# Interface changes in a minibinder against ACP synthase

Target, ACP synthase: MKALSIRQPWVELILRGRKTIEVRKWNTRFRGRFLLHASKKVDDISFEGIDKDDLVRGAIVGSAILKDVIIYNTKEEFERDYEKHLSKNFPKSPMFGFLLEDVRRFERAIRVKGKLGFFEVSVEGLEGEE

Starting binder: QLQNLSPEQKRQLYKEQLKEILEFVMDDNDDEEIDEIAEDIVNFFQSPDFDDSNEDNAVDEIEDLYGTPKQKRRLRKKRKRLRRLLRKIQKLKQ

Computed backbone of the complex, before any changes:
């Protein structure tokens, strides 16, 4: 099953439903369910209600559906969706917004190393659960 | 030199060239870790899920996942070689 590695606190914000767009510098044609992997890195940024000491790192923490990819060609387009991606910086054009839906938090985190892009995870039982 | 190589042999050759770059960048990692990172980079850039023709976006993603500040500086010194190598790897996606 495909997984995507995301830095903290961004993946926690996704799990809480506060972040519905994941921003990347690259495009994809992939659509469907994927595993949310919390990377080992934690960005130096604070959000209300988020305690960095409680954040899971280096593990699969849930799943989501990649519904669509939004292309942000300008800073103005990017900033209009700020409330969905929570990113203040538009470092280059274009940026790609991965629109997420049906986000599910797992009861137990599954320790696995993060990899680049969408990577395959052989977690017994997950592929059979639909 | 490349005229006799299959796509799989070219992939392995380019992976070995990538490992030379990574040995410079990640001088405190052992050979097994460098091999795993090189394989990950090749897989990422060859993946059908990576739908982008711009090698710089791939280099930026590599820096974001693997780059300590020291490693990012070292990657920048090898950026031209890395971009050229990744372009060769992408052409194997056929």
């Amino acid at each position: 099953m495909k997984a995507l590695s995301i830095r903290q606190p961004w993946v926690e914000l996704i799990l809480r439903g506060r972040k519905t767009i994941e921003v990347r510098k690259w495009n994809t044609r992939f659509r469907g369910r994927f595993l949310l992997h919390a990377s080992k890195k934690v960005d130096d940024i604070s959000f209300e209600g988020i305690d960095k000491d409680d954040l899971v790192r280096g593990a699969i923490v849930g799943s989501a559906i990649l519904k669509d990819v939004i292309i942000y060609n300008t800073k103005e387009e990017f900033e209009r969706d700020y409330e969905k991606h929570l990113s203040k910086n538009f470092p280059k054009s274009p940026m790609f917004g991965f629109l997420l839906e049906d986000v599910r938090r797992f009861e137990r985190a599954i320790r696995v190393k993060g990899k680049l892009g969408f990577f395959e995870v052989s977690v017994e039982g997950l592929e059979g659960e639909e | 030199q490349l005229q006799n190589l299959s796509p799989e042999q070219k992939r392995q050759l380019y992976k070995e060239q990538l490992k030379e770059i990574l040995e410079f960048v990640m001088d405190d990692n052992d050979d097994e870790e460098i091999d795993e990172i090189a394989e990950d980079i090749v897989n990422f850039f060859q993946s059908p899920d990576f739908d982008d023709s711009n090698e710089d976006n791939a280099v930026d993603e590599i820096e974001d996942l693997y780059g300590t500040p020291k490693q990012k500086r070292r990657l920048r010194k090898k950026r031209k070689r890395l971009r050229r190598l990744l372009r060769k790897i992408q052409k194997l996606k056929q």

All structures and outcomes here are computed predictions, and none comes from an assay.

## The binder's central loop and flanking helices

Round 1 applies D40E/F50I to the starting design, the first incumbent. Binder Asp40, in helix 2, lies against target Lys115 and Leu116 and hydrogen-bonds to the latter's backbone, while binder Phe50, in the following loop, rests on target Trp26. With both changes, the binder is predicted to bind far worse, and they are dropped. No reliable bound arrangement emerges, so contacts cannot apportion the loss.

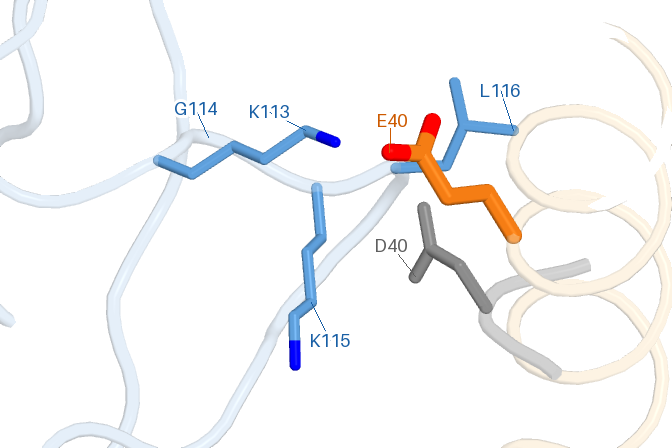
D40E near target Lys113, Gly114, Lys115 and Leu116, with the old side chain gray, the new one orange and target residues blue. These views use one predicted model apiece and draw its polar contacts as dashes; the text counts only contacts that most of the models share.

Round 2 tests D49N/E63A. The binder's loop residue Asp49 forms a salt bridge with target Lys2, touches Phe118 and hydrogen-bonds through its backbone to Thr28. Binder Glu63, in helix 3, only grazes target Lys41. The pair is expected to weaken binding greatly and is discarded. The variant cannot be placed with confidence, though losing the charge opposite target Lys2 may contribute.

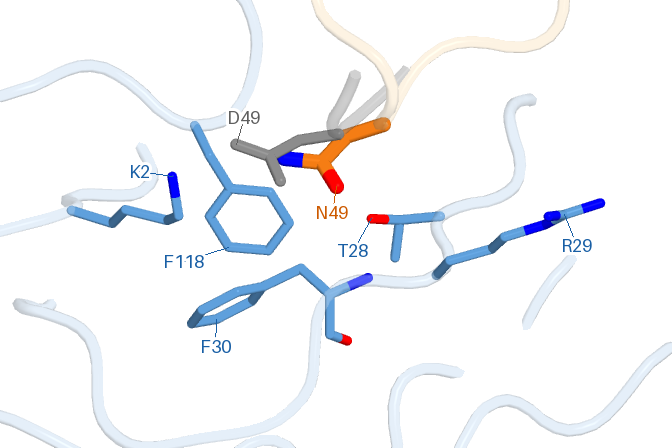
D49N, laid onto the earlier design's pose, near target Lys2, Thr28, Arg29, Phe30 and Phe118.

Round 3, D49S/E61D, alters the same partner of target Lys2 along with binder Glu61 in helix 3, which pairs with target Arg24, hydrogen-bonds to Trp26 and touches Leu116. The prediction flags a large affinity loss, and the incumbent stays. Placement is again uncertain. Serine lacks the charge, and aspartate may fall short of glutamate's partners.

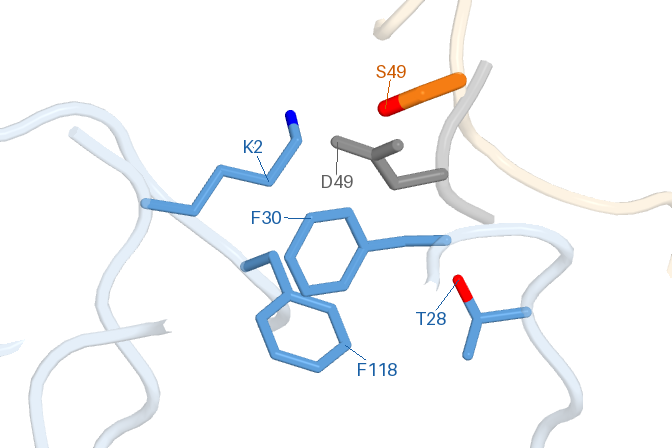
D49S beside target Lys2, Thr28, Phe30 and Phe118.

Round 4 makes I62N/E63V in binder helix 3, where Ile62 contacts target Leu116 and Glu63 skims target Lys41. Modelled engagement of the target wanes sharply, and neither change is kept. Binder Asn62 scarcely reaches target Leu116, and Val63 has no steady partner. The binder shifts, separating its Asn57 from target Lys25, perhaps because a polar amide replaces isoleucine's packing poorly.

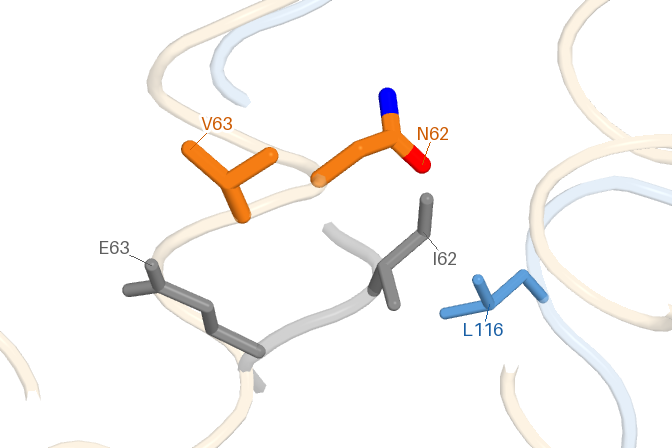
I62N/E63V with target Leu116.

Round 5 introduces D51E/L65S. The binder's loop residue Asp51 shares a backbone hydrogen bond with target Asn27, touches Thr28 and forms a salt bridge with Arg29. Binder Leu65, in helix 3, rests on target Lys115 and Leu116, its backbone bonded to Lys41. The model indicates a stronger interface, and this variant becomes the incumbent. Binder Glu51 keeps the backbone bond and salt bridge and now lies against target Asn27. Binder Ser65 makes little contact, but neighbouring Asp64 gains a salt bridge to target Lys25. These gains may outweigh the lost leucine packing.

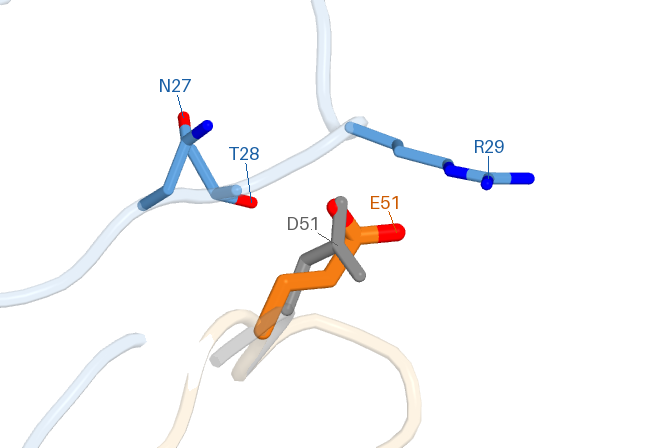
D51E alongside target Asn27, Thr28 and Arg29.

Round 6, D49N/E51D, changes the binder acids that pair with target Lys2 and Arg29, respectively. Predicted affinity worsens, so the incumbent stands. Binder Asn49 preserves the packing and backbone bond but loses the salt bridge, while Asp51 returns to its original contacts. Either the missing charge or the shorter side chain could be responsible.

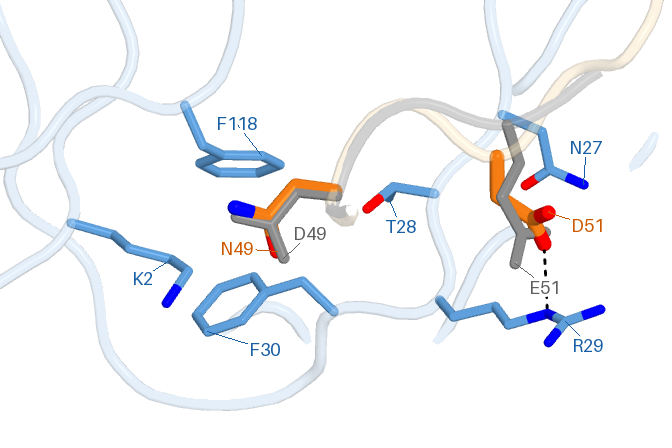
D49N/E51D with target Lys2, Asn27, Thr28, Arg29, Phe30 and Phe118.

Round 7 tests N57D/R79N. Binder Asn57, in helix 3, touches target Lys25 and hydrogen-bonds to its backbone, whereas binder Arg79, in helix 4, has no lasting target contact. In the prediction, this binder plausibly binds worse, and it is set aside. Binder Asp57 forms a salt bridge with target Lys92, and binder Asp60 loses its own to that lysine. The new acid apparently competes for a partner while giving up the amide's ability to donate a hydrogen bond.

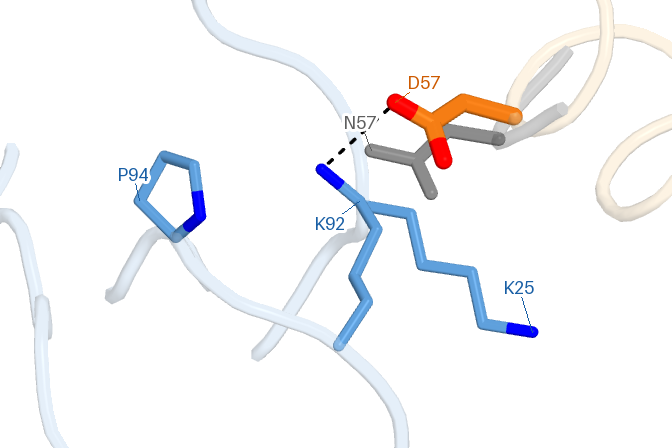
N57D near target Lys25, Lys92 and Pro94.

## Around target Leu116, Phe118 and Lys2

Round 8, F44M/Y66H, replaces two binder aromatics: Phe44 in helix 2 covers target Trp26, Leu116 and Gly117, and Tyr66 in helix 3 also meets target Leu116. Binding is expected to weaken greatly, and the pair is rejected. No dependable complex results. A flexible methionine and a smaller, polar histidine may cover this nonpolar surface less well.

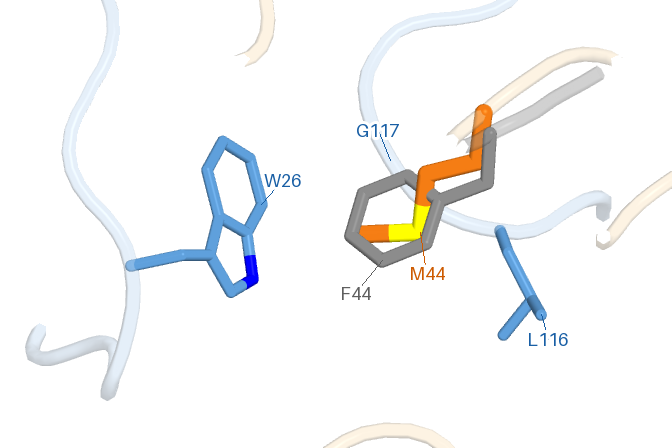
F44M with target Trp26, Leu116 and Gly117.

Round 9 applies D49W/G67Y. Binder Asp49 holds target Lys2, and binder Gly67, just past helix 3, brushes target Lys41. A large affinity loss is predicted, leaving the incumbent in place. Binder Trp49 still touches target Lys2 and Phe118 without the salt bridge, Tyr67 gains nothing, and Glu51 loses its packing against target Asn27. Bulk seems a poor substitute for charge, although replacing a loop glycine could also strain the backbone.

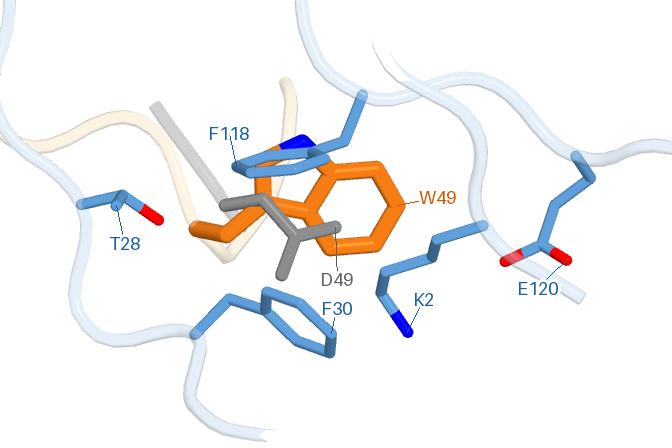
D49W among target Lys2, Thr28, Phe30, Phe118 and Glu120.

Round 10, I41F/D49Q, changes binder Ile41, which meets target Leu116 from helix 2, and the loop's partner for target Lys2. Computed engagement falls steeply, and the variant is dropped. Binder Phe41 still reaches target Leu116, but Gln49 moves to target Trp26, Gly117 and the Phe118 backbone. Binder Phe44 loses target Trp26, and Glu51 loses its backbone bond to target Asn27, suggesting that the loop is unseated.

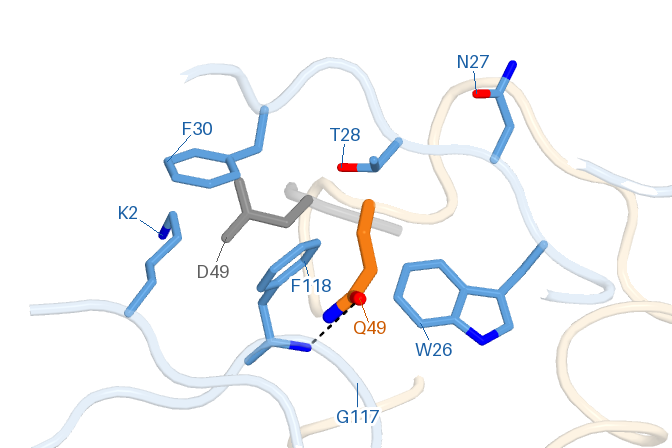
D49Q with target residues including Lys2, Trp26, Gly117 and Phe118.

Round 11 makes D49L/N57E, at the binder positions touching target Lys2 and Lys25, respectively. The model indicates a much weaker interface, and neither change is retained. Binder Leu49 adds contact with target Phe30 but cannot form the salt bridge. Binder Glu57, like aspartate before it, trades target Lys25 for Lys92. The new contacts apparently fail to repay the polar ones lost.

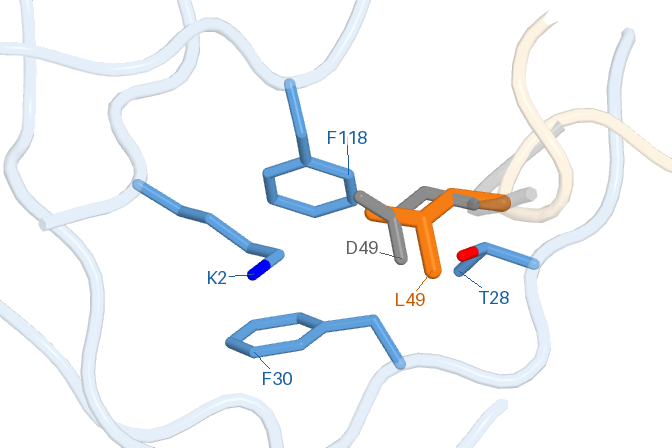
D49L beside target Lys2, Thr28, Phe30 and Phe118.

Round 12 tests F50L/S65F. Binder Phe50 rests on target Trp26, and binder Ser65 only skirts target Lys41 and Leu116. Predicted affinity improves, and both changes enter the incumbent. Binder Leu50 retains target Trp26, while Phe65 spreads across target Ser5, Gly114, Lys115 and Leu116, with a backbone bond to Lys41. The ring's broad coverage is a likely contributor, though the changes are not separated, and round 5 shows that a design can advance while losing packing here.

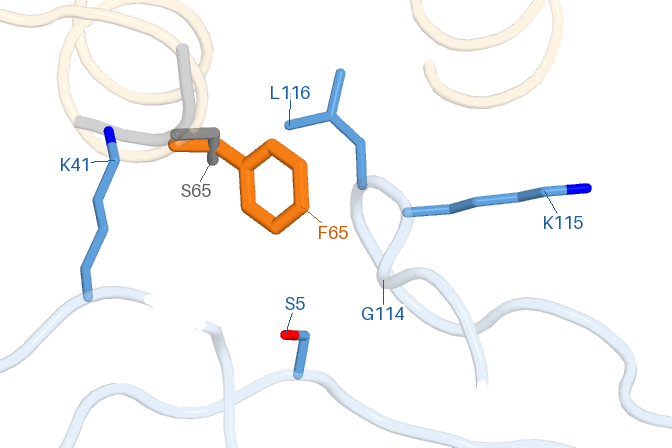
S65F with target Ser5, Lys41, Gly114, Lys115 and Leu116.

## Target Trp26 and its surroundings

Round 13 introduces E61R/Y66F. Binder Glu61 pairs with target Arg24 and hydrogen-bonds to Trp26, and binder Tyr66 touches target Leu116. With these changes the binder is predicted to bind far worse, so the incumbent remains. Binder Arg61 touches target Trp26 but makes neither polar interaction, and binder Phe66 and Asp40 both lose target Leu116. A positive side chain that cannot accept the indole's hydrogen bond probably suits this basic patch poorly.

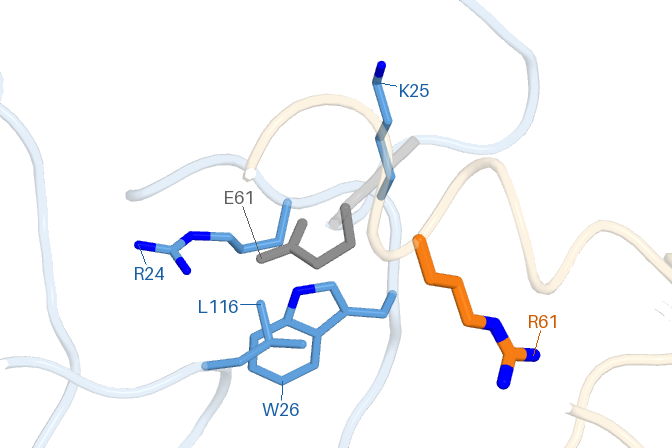
E61R near target Arg24, Lys25, Trp26 and Leu116.

Round 14, S53I/I62V, alters binder Ser53 in the loop and Ile62 in helix 3, neither of which steadily contacts the target in the incumbent. The pair is expected to improve binding and is carried forward. Binder Ile53 now leans on target Trp26, while Val62 has no steady contact. The backbones of binder Pro48 and Asp49 gain hydrogen bonds to target Arg29. Extra nonpolar cover on the tryptophan may help seat the loop, although an indirect effect of the valine is possible.

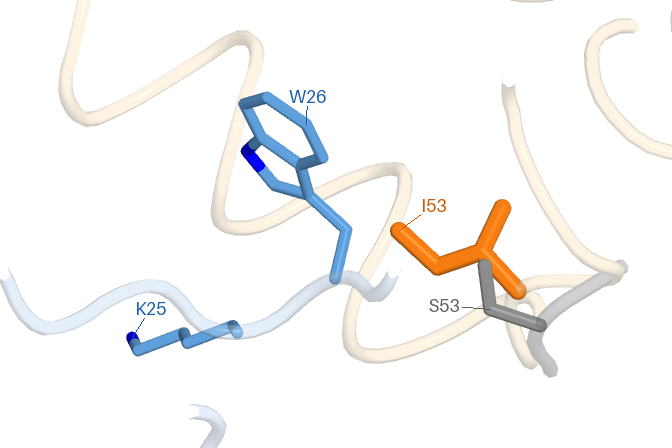
S53I beside target Lys25 and Trp26.

Round 15 applies D40N/I41T to binder helix 2. Both old residues lie against target Leu116, and binder Asp40 also hydrogen-bonds to its backbone. The prediction flags an affinity loss, and the changes are dropped. Binder Asn40 keeps only target Lys115, and Thr41 hardly reaches target Leu116. The amide is probably a poorer acceptor for the backbone, and threonine offers less nonpolar surface.

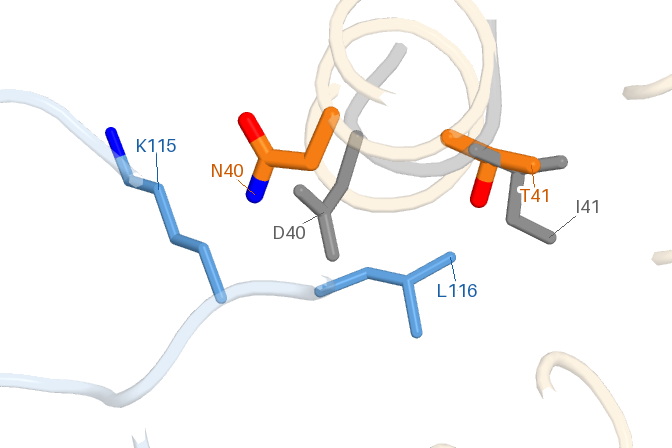
D40N/I41T with target Lys115 and Leu116.

Round 16 tests D49N/I53S, where binder Asp49 pairs with target Lys2 and now contacts Thr28, Arg29 and Phe30, and binder Ile53 covers target Trp26. Modelled engagement wanes greatly, and the incumbent holds. Binder Asn49 retains only target Arg29 and Phe30, Ser53 loses the tryptophan, and binder Asp40 and Ile41 separate from target Leu116. Loosening the loop seems to disturb helix 2 as well.

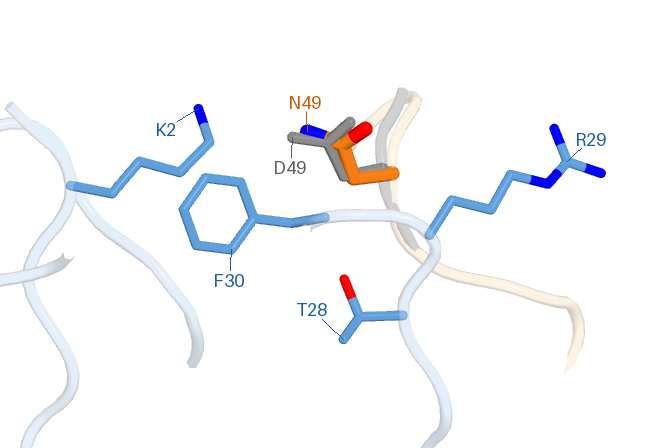
D49N with target Lys2, Thr28, Arg29 and Phe30.

Round 17, D49N/E61D, changes the binder's salt-bridge partner for target Lys2 and its glutamate that touches and hydrogen-bonds to target Trp26. The model indicates a far weaker interface, and the variant is discarded. Binder Asp61 keeps the hydrogen bond but not the packing, Asn49 again loses target Lys2 and Thr28, and binder Asp40 and Ile41 again leave target Leu116. The recurrence points toward the shared D49N, though round 6 shows no such separation in an earlier design.

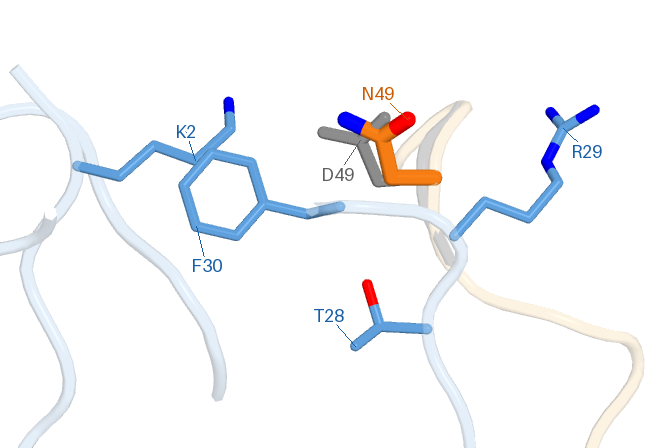
D49N near target Lys2, Thr28, Arg29 and Phe30.

## The interface as a whole

The best design is the incumbent from round 14, carrying F50L/D51E/S53I/I62V/L65F relative to the start. It is predicted to bind far better than the starting binder, with a confidently modelled interface.

Final binder: QLQNLSPEQKRQLYKEQLKEILEFVMDDNDDEEIDEIAEDIVNFFQSPDLEDINEDNAVDEVEDFYGTPKQKRRLRKKRKRLRRLLRKIQKLKQ

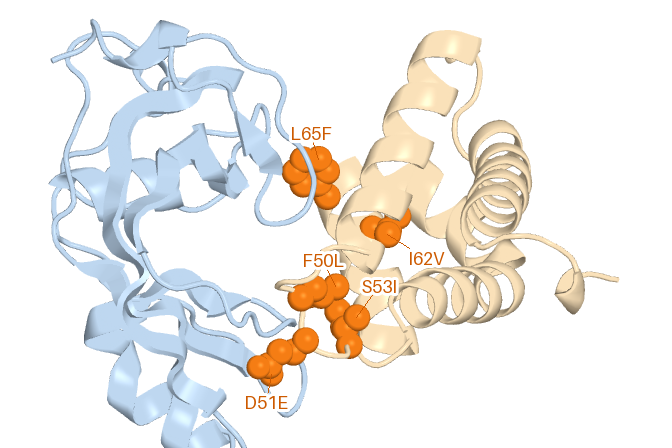
The whole final complex, with the target pale blue, the binder pale orange and side chains that differ from the start as orange spheres.

The predictions favor nonpolar cover over target Trp26 and Leu116, surrounded by well-placed acids facing a basic surface. Because every change comes paired with another, preferences at single positions are inferences. On the binder, Phe44 spans both nonpolar target residues, Leu50 and Ile53 cover the tryptophan, and Ile41, Phe65 and Tyr66 surround the leucine.

Among the binder's polar positions, the predictions most consistently favor Asp49 opposite target Lys2, since every variant replacing it fares worse. They also favor binder Asp40 at the backbone of target Leu116, binder Glu51 along target Asn27 to Arg29, binder Asn57 at the backbone of target Lys25, and binder Glu61 at target Trp26. Binder Glu36, Asp60 and Asp64 pair with target lysines but are untested.

The predictions disfavor designs with a neutral residue at binder position 49, whatever its size, an acid at 57, a shorter or positive side chain at 61, or polar replacements at 41 and 62. Replacing the aromatics at 44 and 66, or Gly67, also accompanies large predicted losses. Added packing appears most useful where it preserves the loop's charge pairing and backbone hydrogen bonds with the target.